Reshaping an antibody against a gamma-butyrobetaine hydroxylase-like domain

A glutamate sits between two isoleucines on a strand near the start of our target, a charged side chain in greasy company. The target is a gamma-butyrobetaine hydroxylase-like N-terminal domain-containing protein from the Bacteroidota/Chlorobiota group, and the binder is an antibody Fv. Every structure and binding outcome here is a computed prediction, not an experimental finding.

Target sequence: MEPIEITKIDGDKLKITWLDGFVSVISLKDLRDNCPCASCQGEQVGFKKFEPLKLDVIKPGTYEIDSIEPVGNYAIQIIWKDGHDTGIYSFEYLRQVMEKFGTKI

Starting antibody: VH: QVQLVQSGAEVKKPGASVKVSCKASGYTFTSYVINWVRQATGQGLEWMGWIDAKTGRTGYAQKFQGRVTMTRNTSISTAYMELSSLRSEDTAVYYCARPRTYFNIHSMPYWGQGTTVTVSS VL: QSVLTQPPSVSAAPGQKVTISCSGSSSNIGVFTVSWYQQLPGTAPKLLIYDDNERPSGIPDRFSGSKSGTSATLGITGLQTGDEADYYCGTLEVGETRSVVFGGGTKLTVL

In silico complex, binder last:
């Protein structure tokens, strides 16, 4: 199963349409917060829900996409404007994120 | 800056094959697909297929499945479309086109100049 | 034999408005965005609208696009003689691989 249309909408959301006709819209924040890379997964797992980070400064561009690049025929790489580029979203994982955190249309 | 330059016009007899080239410049060739679209005189646009410049994967319109072969040579940033078993109905202008993004392949701001292929006896 | 249906021709006077329709189905326009192309005589198509209603750089705002259900519409206001061209809609089709489909084209005459 693969994404075949990816469209930015409203400046802060991504609509992804899949080869089977599934359509879902996700906020860029939710997409970034589910980045599968080792440092993001460790940070997400290491953060307790009720333990606020100190004055954690969100870099400009943390929730803004610079580019989306294909990786072979099985994944995308999302390059964020804050310089984060290590997230490789397999199509399988991306679909799970879109089903769980996106709004189906 | 992005430029697609196609090979020159071809005249062919029925039953022959034609291979059209499309040389890309001004962008990272392996980051996009190349679409092939044809247009017979006085007719509409007809999508033929795409090739992923990086992997060589293709997707062909059902009408051309079995007659069309799309290839590329990444070292010279060139895509090719070969159509075999030519008929007079294949007389058309053949275009290569690059989409705006890797995924949304139907949004094509960059087109080659077109290659006229004439099939006549 | 076009998957997407467009009127074969439309016409209007300079300065007026025209709309061009593109009718599809739930397996194409109903799930995917629509692109519009202008083709002047003897030239390659030029992308006019993408993502249903977005204009590439250099396309004036008198060209607009919209989509409702399984139909899309190209609007052109302030018609000029230079707008006389063929216009095509294009989208994707649900299937086993990515597939592009076009409308049959609409010839715009500016009288």
């Amino acid at each position: 199963m693969e994404p075949i249309e990816i469209t930015k909408i409203d400046g802060d959301k991504l609509k992804i349409t899949w080869l089977d006709g599934f359509v879902s819209v996700i906020s860029l924040k939710d997409l970034r917060d589910n980045c599968p890379c080792a440092s993001c997964q460790g940070e997400q797992v290491g953060f307790k829900k009720f333990e606020p980070l100190k004055l954690d400064v969100i870099k400009p561009g943390t929730y803004e996409i610079d580019s989306i690049e294909p990786v072979g025929n099985y994944a995308i790489q999302i390059i964020w404007k804050d310089g984060h580029d290590t997230g490789i979203y397999s199509f399988e994982y991306l679909r799970q994120v879109m089903e769980k955190f996106g709004t189906k249309i | 800056q992005v430029q697609l330059v196609q090979s020159g016009a071809e005249v062919k007899k029925p039953g022959a094959s034609v291979k059209v080239s499309c040389k890309a410049s001004g962008y990272t060739f392996t980051s996009y697909v190349i679409n092939w679209v044809r247009q017979a005189t006085g007719q509409g646009l007809e999508w033929m297929g795409w090739i992923d410049a990086k992997t060589g994967r293709t997707g062909y319109a059902q009408k051309f499945q079995g007659r069309v072969t799309m290839t590329r040579n990444t070292s010279i940033s060139t895509a090719y479309m070969e159509l075999s078993s030519l008929r007079s109905e294949d007389t058309a202008v053949y275009y290569c086109a690059r989409p705006r993004t890797y995924f949304n392949i139907h949004s094509m701001p960059y087109w080659g100049q077109g290659t006229t292929v004439t099939v006549s006896s | 034999q076009s998957v997407l249906t467009q009127p074969p021709s439309v016409s209007a006077a300079p300065g007026q408005k025209v709309t061009i329709s593109c009718s599809g189905s739930s397996s194409n326009i109903g799930v995917f965005t629509v692109s519009w192309y202008q083709q002047l005589p003897g030239t390659a198509p030029k992308l006019l609208i993408y993502d249903d209603n977005e204009r590439p750089s250099g396309i004036p705002d008198r060209f607009s696009g919209s989509k409702s259900g399984t139909s899309a519409t190209l609007g052109i206001t302030g018609l000029q003689t230079g707008d006389e061209a063929d216009y095509y809609c294009g989208t994707l089709e649900v299937g086993e691989t990515r597939s592009v489909v076009f409308g049959g084209g609409t010839k715009l005459t500016v009288l």

Numbering runs sequentially along each chain, not by an antibody scheme. Antibody residues are marked heavy or light, and the parent is the best design so far.

At the outset, that glutamate, target Glu5, hydrogen-bonds with heavy His106 and light Thr33, while heavy Asn104 and light Phe32 rest against it. Nearby, heavy Phe103 lies against target Pro3, Ile6 and Ile76, and heavy Arg57 forms a salt bridge with target Glu2.

Problem. Would heavy Asn104→Leu + light Gly95→Lys + light Thr97→Ile be a gain or a loss for predicted binding?

Solution. A large loss. In the parent, heavy Asn104 in CDR-H3 hydrogen-bonds to target Thr7 and the Ile6 backbone, while both CDR-L3 residues graze target Leu19. Leucine's side chain cannot make those bonds, but the mutant cannot be placed reliably, and no single swap can be blamed.

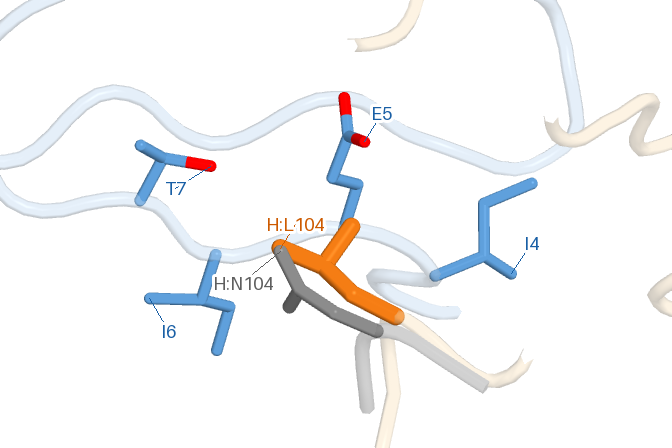
Heavy Asn104→Leu laid onto the parent's pose, with the old side chain gray, the new one orange and target Ile4 through Thr7 blue. These views use one predicted model apiece and draw its polar contacts as dashes; the description keeps to bonds found in a majority of the models.

Problem. True or false: relative to the parent, heavy Asn104→Thr is predicted to favor binding.

Solution. False; modelled binding is about the same. Threonine still leans on target Glu5 but gives up both hydrogen bonds, and heavy Arg57 loses its salt bridge. New contacts may compensate: heavy Phe103 reaches target Ile4 and Phe91, and light Val31 reaches target Gly21.

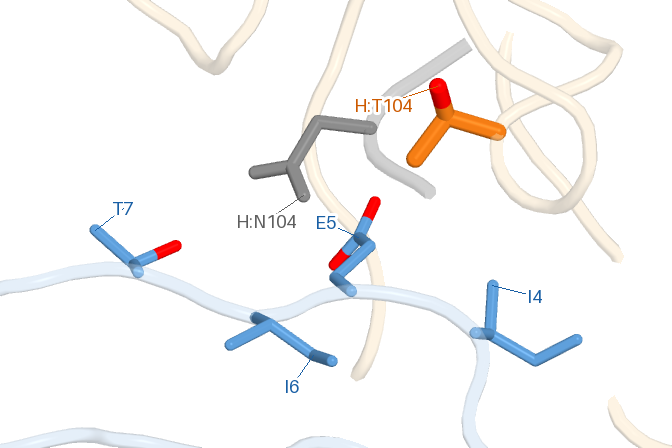
Heavy Asn104→Thr beside target Ile4, Glu5, Ile6 and Thr7.

Problem. Would light Phe32→Lys be expected to mature affinity?

Solution. No, predicted affinity erodes sharply. The parent's CDR-L1 ring covers target Ile4, Glu5 and Thr17; with lysine, no trustworthy complex emerges. A nearby glutamate makes a positive charge tempting, but this spot may be too enclosed for a long, charged side chain.

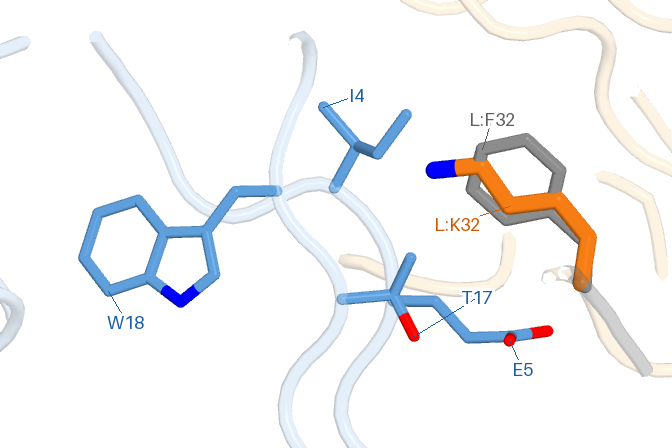
Light Phe32→Lys laid onto the parent's pose near target Ile4, Glu5, Thr17 and Trp18.

Problem. Is light Leu92→Gly a gain or a loss for modelled binding?

Solution. A gain, and this mutant becomes the parent. The CDR-L3 leucine only brushes target Ile4 and Glu5, and glycine makes no lasting contact. Elsewhere, the light Val31 backbone gains a hydrogen bond to target Thr17, light Val94 meets target Gly21, and heavy Phe103 meets target Pro70. Removing bulk may let the surrounding loops settle closer.

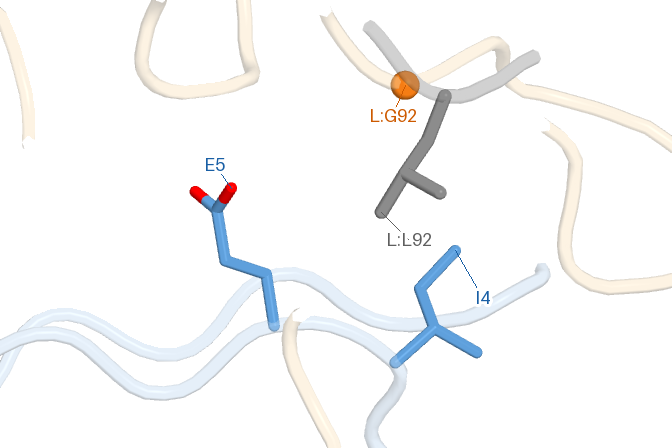
Light Leu92→Gly near target Ile4 and Glu5.

Problem. True or false: heavy Phe103→Tyr + heavy Asn104→Lys + light Phe32→Tyr would favor predicted binding.

Solution. False; it is strongly disfavored, leaving no dependable pose. In the parent, heavy Phe103 nestles among target Pro3, Ile6, Pro70 and Ile76, and the other two residues flank target Glu5. A hydroxyl in that nonpolar patch could be costly, as could crowding the glutamate, but these effects are not separated.

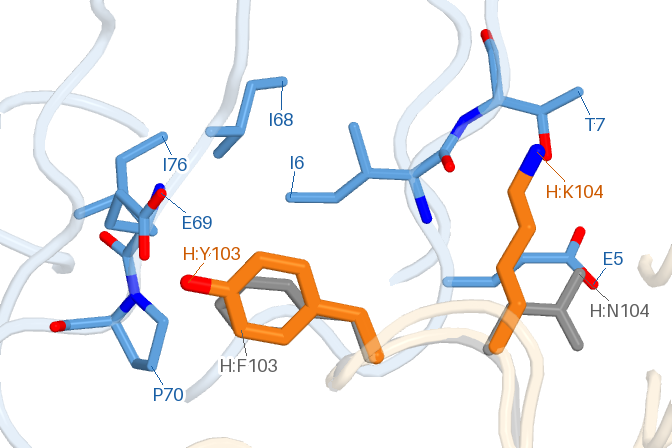
Heavy Phe103→Tyr + heavy Asn104→Lys laid onto the parent's pose near target Glu5, Ile6, Pro70 and Ile76.

Problem. Would heavy Tyr102→Phe count as affinity-maturing in the model?

Solution. No, predicted affinity stays flat. Either CDR-H3 ring rests on target Pro70, suggesting that the hydroxyl is dispensable. The heavy loop gains contacts with target Ile4 and Phe91, while the light chain loses its backbone bond to target Thr17 and its contact with target Gly21.

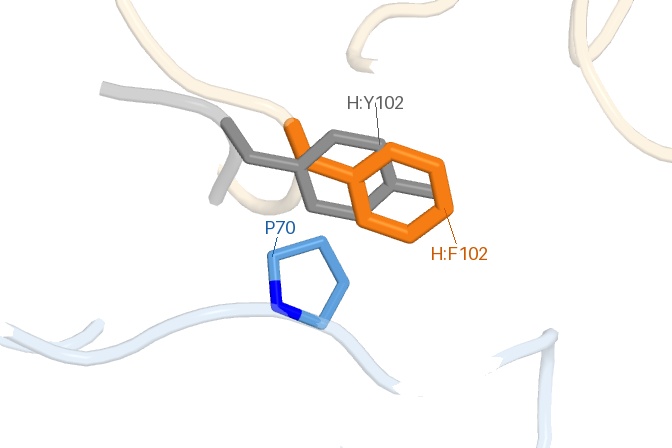
Heavy Tyr102→Phe beside target Pro70.

Problem. Would heavy Asn104→Tyr + light Phe32→Val + light Arg98→Leu bring a predicted gain or loss in binding?

Solution. A severe loss. Between them, the parent's residues cover target Ile4, Glu5 and Thr17. The swaps enlarge one side chain, shrink another and remove a charge, plausibly spoiling the fit, though the mutant's placement is too uncertain to show how.

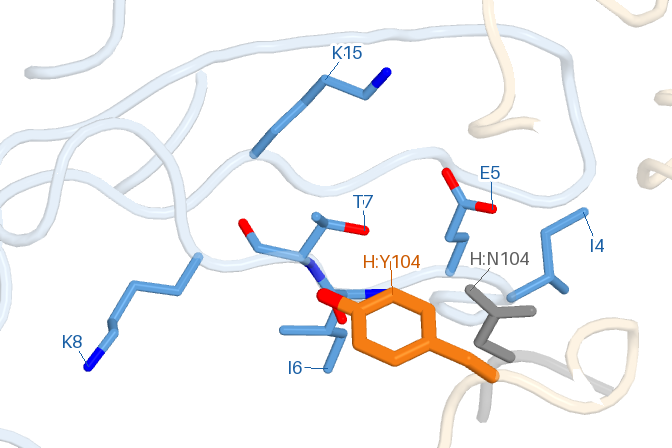
Heavy Asn104→Tyr laid onto the parent's pose near target Ile4 through Lys8 and Lys15.

Problem. True or false: light Phe32→Asn is expected to favor binding.

Solution. True, and the swap is carried forward. Asparagine keeps the contact with target Glu5 but releases Ile4 and Thr17. Light Val31 now presses against target Thr17, light Gly95 bonds backbone to backbone with target Leu19, and heavy Phe103 trades target Pro70 for Phe91. Unlike lysine, this compact, uncharged residue may suit the space while letting its neighbors approach.

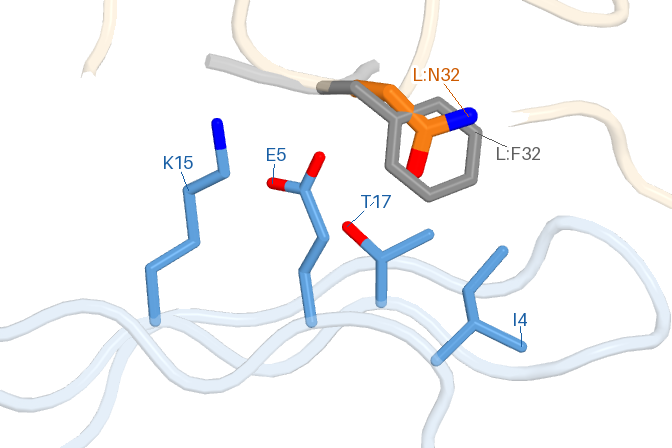
Light Phe32→Asn among target Ile4, Glu5, Lys15 and Thr17.

Problem. Would light Val31→Gln mature the computed affinity?

Solution. No, it erodes it. This CDR-L1 position keeps its backbone bond to target Thr17 and its contact with target Val23. Glutamine stops packing against Thr17 and instead touches target Gly21, hydrogen-bonding to its backbone. The new bond may not repay the lost nonpolar fit and the cost of stripping water from an amide.

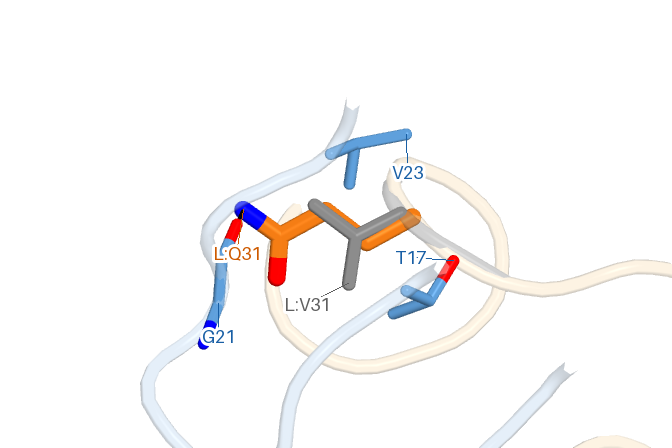
Light Val31→Gln beside target Thr17, Gly21 and Val23.

Problem. Is light Pro56→Glu a gain or a loss for predicted binding?

Solution. Neither one. This CDR-L2 position has no persistent contact with the target as proline or glutamate. A hydrogen bond appears between heavy Asn104 and target Thr7, without evident benefit.

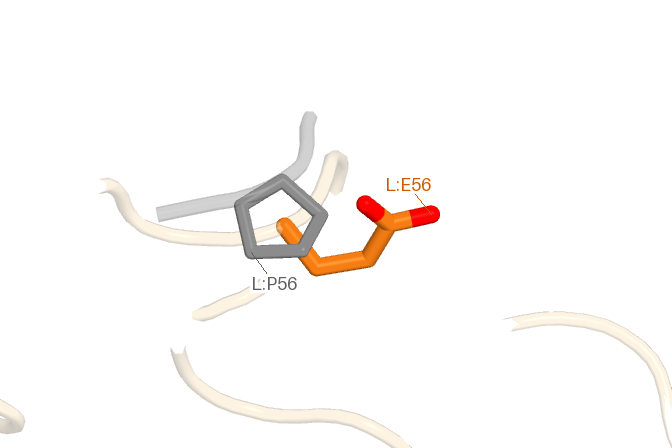
Light Pro56→Glu, with no target residue close enough to draw.

Problem. True or false: heavy Ser107→Ala would favor binding in the model.

Solution. False; predicted binding is essentially unaffected, so the parent keeps serine. Neither side chain engages the target from this part of CDR-H3, and no contacts change elsewhere.

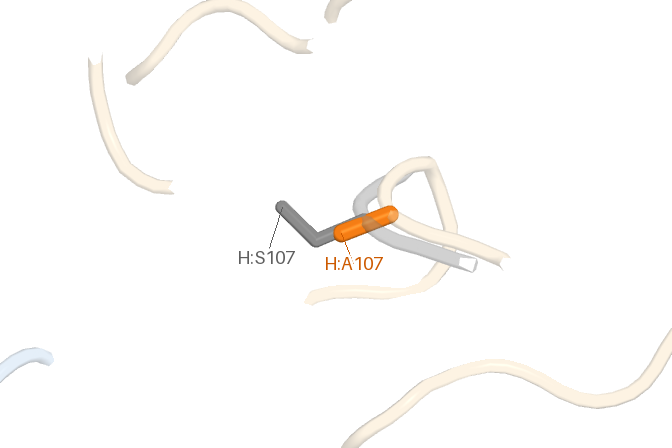
Heavy Ser107→Ala, with no target residue within drawing range.

Problem. Would light Val31→Gly + light Thr33→Asn + light Glu93→Pro be expected to mature affinity?

Solution. No, predicted affinity falls steeply, and the pose shifts. Light Thr33 holds target Glu5 through both backbone and side chain; asparagine bonds to the target Lys8 backbone instead. Light Gly31 abandons target Thr17 and Val23 for a backbone bond to Lys15, and light Pro93 loses a faint touch on target Ile4. Heavy Asn104 and heavy His106 also release Glu5. Dismantling that network is the likely cause, whichever swap sets it off.

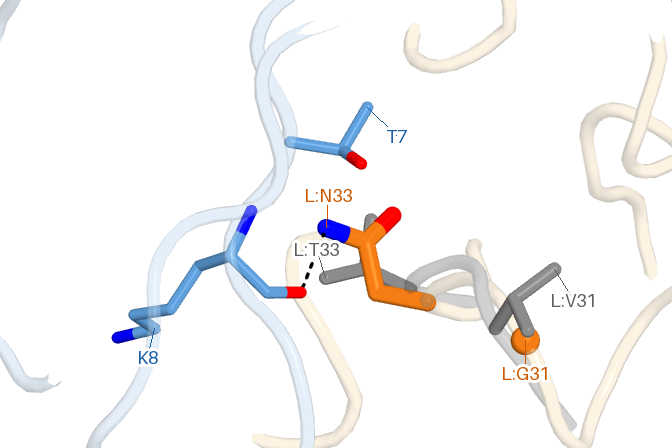
Light Thr33→Asn + light Val31→Gly near target Thr7 and Lys8, with the parent laid onto the new pose.

Problem. Would light Asn32→Leu be a gain or a loss for computed binding?

Solution. Neither one, and asparagine stays. Leucine adds target Ile4 and Thr17 to the Glu5 contact, the same set phenylalanine touches. Contacts alone therefore do not explain the preference here; moderate size and lack of charge may matter more than polarity.

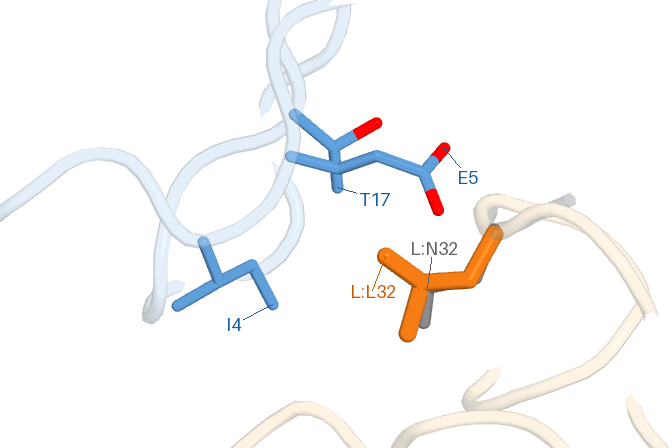
Light Asn32→Leu beside target Ile4, Glu5 and Thr17.

Problem. True or false: heavy Arg100→Leu + heavy Tyr102→Phe + light Val94→Leu is predicted to favor binding.

Solution. False; the prediction hardly moves. Heavy position 100 remains unengaged, heavy 102 stays on target Pro70, and light 94 stays on target Gly21. Heavy Phe103 exchanges target Pro3 and Phe91 for Ile68, Pro70 and a backbone bond with Ile6, while light Gly95 loses its bond to target Leu19. These changes appear to cancel.

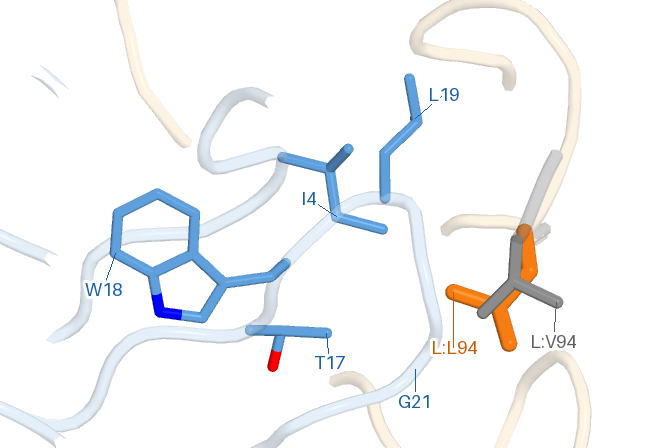
Light Val94→Leu near target Ile4, Thr17, Trp18, Leu19 and Gly21.

Problem. Would the model rate heavy Tyr102→Gln as affinity-maturing?

Solution. No, predicted affinity erodes. Glutamine still touches target Pro70 and even adds a hydrogen bond to target Glu69. Since tyrosine and phenylalanine serve about equally, the proline probably favors a flat aromatic face, which a flexible amide replaces poorly.

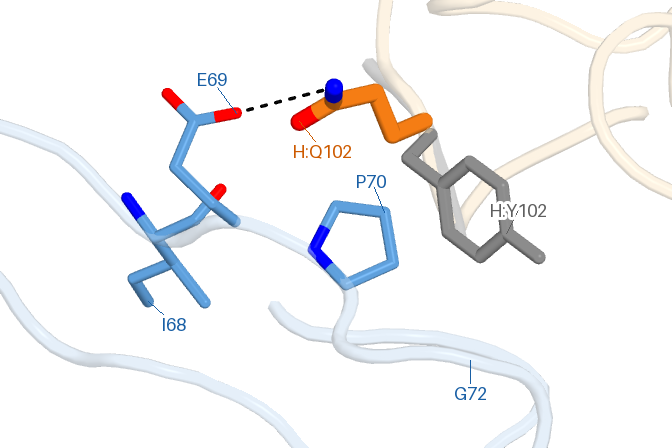
Heavy Tyr102→Gln near target Ile68, Glu69, Pro70 and Gly72.

Problem. Is heavy Thr101→Ile + heavy Ser107→Ala + light Glu96→Asp a gain or a loss for predicted binding?

Solution. A gain, and all three swaps enter the parent. Heavy Ile101 in CDR-H3 grazes target Ile6, where threonine has no stable contact. Heavy Ala107 remains unengaged, and light Asp96 skims target Leu19 as glutamate does. The alanine swap is neutral alone, which points toward the others or the combination, but such slight contacts do not explain the gain.

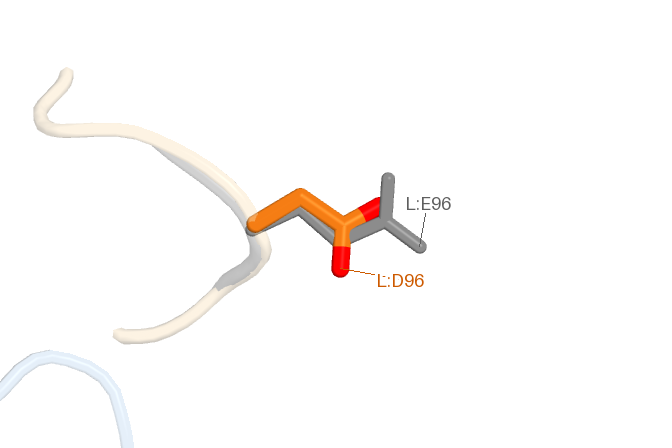
Light Glu96→Asp, with no target residue near enough to show.

Problem. True or false: relative to the parent, heavy Ile101→Met would favor modelled binding.

Solution. False; it is about unchanged, and isoleucine stays. Both nonpolar side chains just reach target Ile6, so methionine's extra length seems to find nothing more to hold.

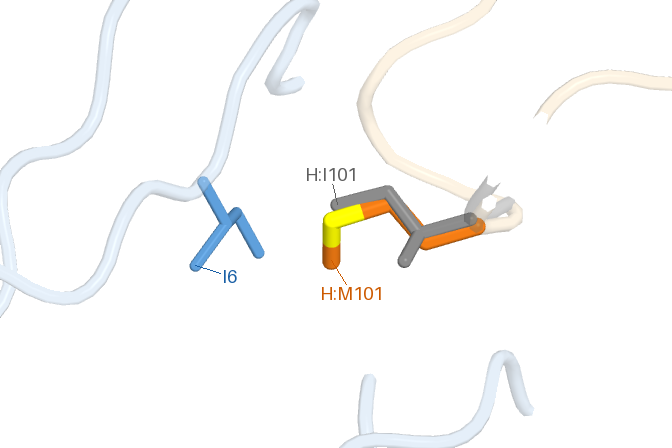
Heavy Ile101→Met near target Ile6.

Problem. Would heavy Tyr102→Phe + light Asn32→Leu + light Val94→Pro be expected to mature affinity?

Solution. No, computed affinity declines. Heavy Phe102 keeps target Pro70, light Leu32 spreads from target Glu5 onto Ile4 and Thr17, and light Pro94 turns glancing touches into packing against target Ile4 and Gly21. The first two swaps are each neutral in earlier parents, so proline's constraint on CDR-L3 is a suspect, though it is never tested alone.

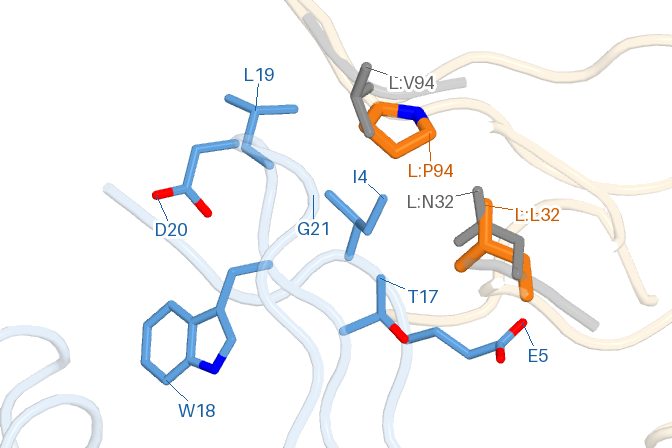
Light Val94→Pro + light Asn32→Leu near target Ile4, Glu5 and Thr17 through Gly21.

The best design overall carries heavy Thr101→Ile + heavy Ser107→Ala + light Phe32→Asn + light Leu92→Gly + light Glu96→Asp. It is predicted to bind far better than the starting antibody, through a confidently modelled interface.

Final antibody: VH: QVQLVQSGAEVKKPGASVKVSCKASGYTFTSYVINWVRQATGQGLEWMGWIDAKTGRTGYAQKFQGRVTMTRNTSISTAYMELSSLRSEDTAVYYCARPRIYFNIHAMPYWGQGTTVTVSS VL: QSVLTQPPSVSAAPGQKVTISCSGSSSNIGVNTVSWYQQLPGTAPKLLIYDDNERPSGIPDRFSGSKSGTSATLGITGLQTGDEADYYCGTGEVGDTRSVVFGGGTKLTVL

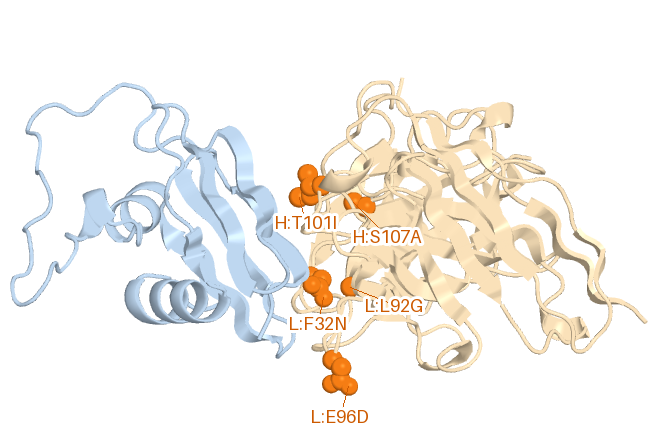
The whole final complex, with the target pale blue, the antibody pale orange and side chains that differ from the start as orange spheres.

So what does this target want? The predictions favor surrounding target Glu5 with hydrogen bonds from light Thr33 and heavy His106, flanked by modest, uncharged side chains: asparagine or threonine at heavy 104, asparagine or leucine at light 32. They favor an aromatic ring at heavy 102 against target Pro70, and retain heavy Phe103 among target Ile6, Ile68, Pro70 and Ile76, its backbone bonded to that of Ile6. Compact, nonpolar light Val31 suits target Thr17 and Val23. Light Gly95 bonds to the target Leu19 backbone, while heavy Arg57 and light Arg98 form salt bridges with target Glu2. At light 92, glycine does better than leucine.

The predictions disfavor lysine at light 32, combined swaps that disturb the residues around target Glu5, and glutamine at light 31 or heavy 102, where an added hydrogen bond appears to be a poor trade for a well-fitted nonpolar surface.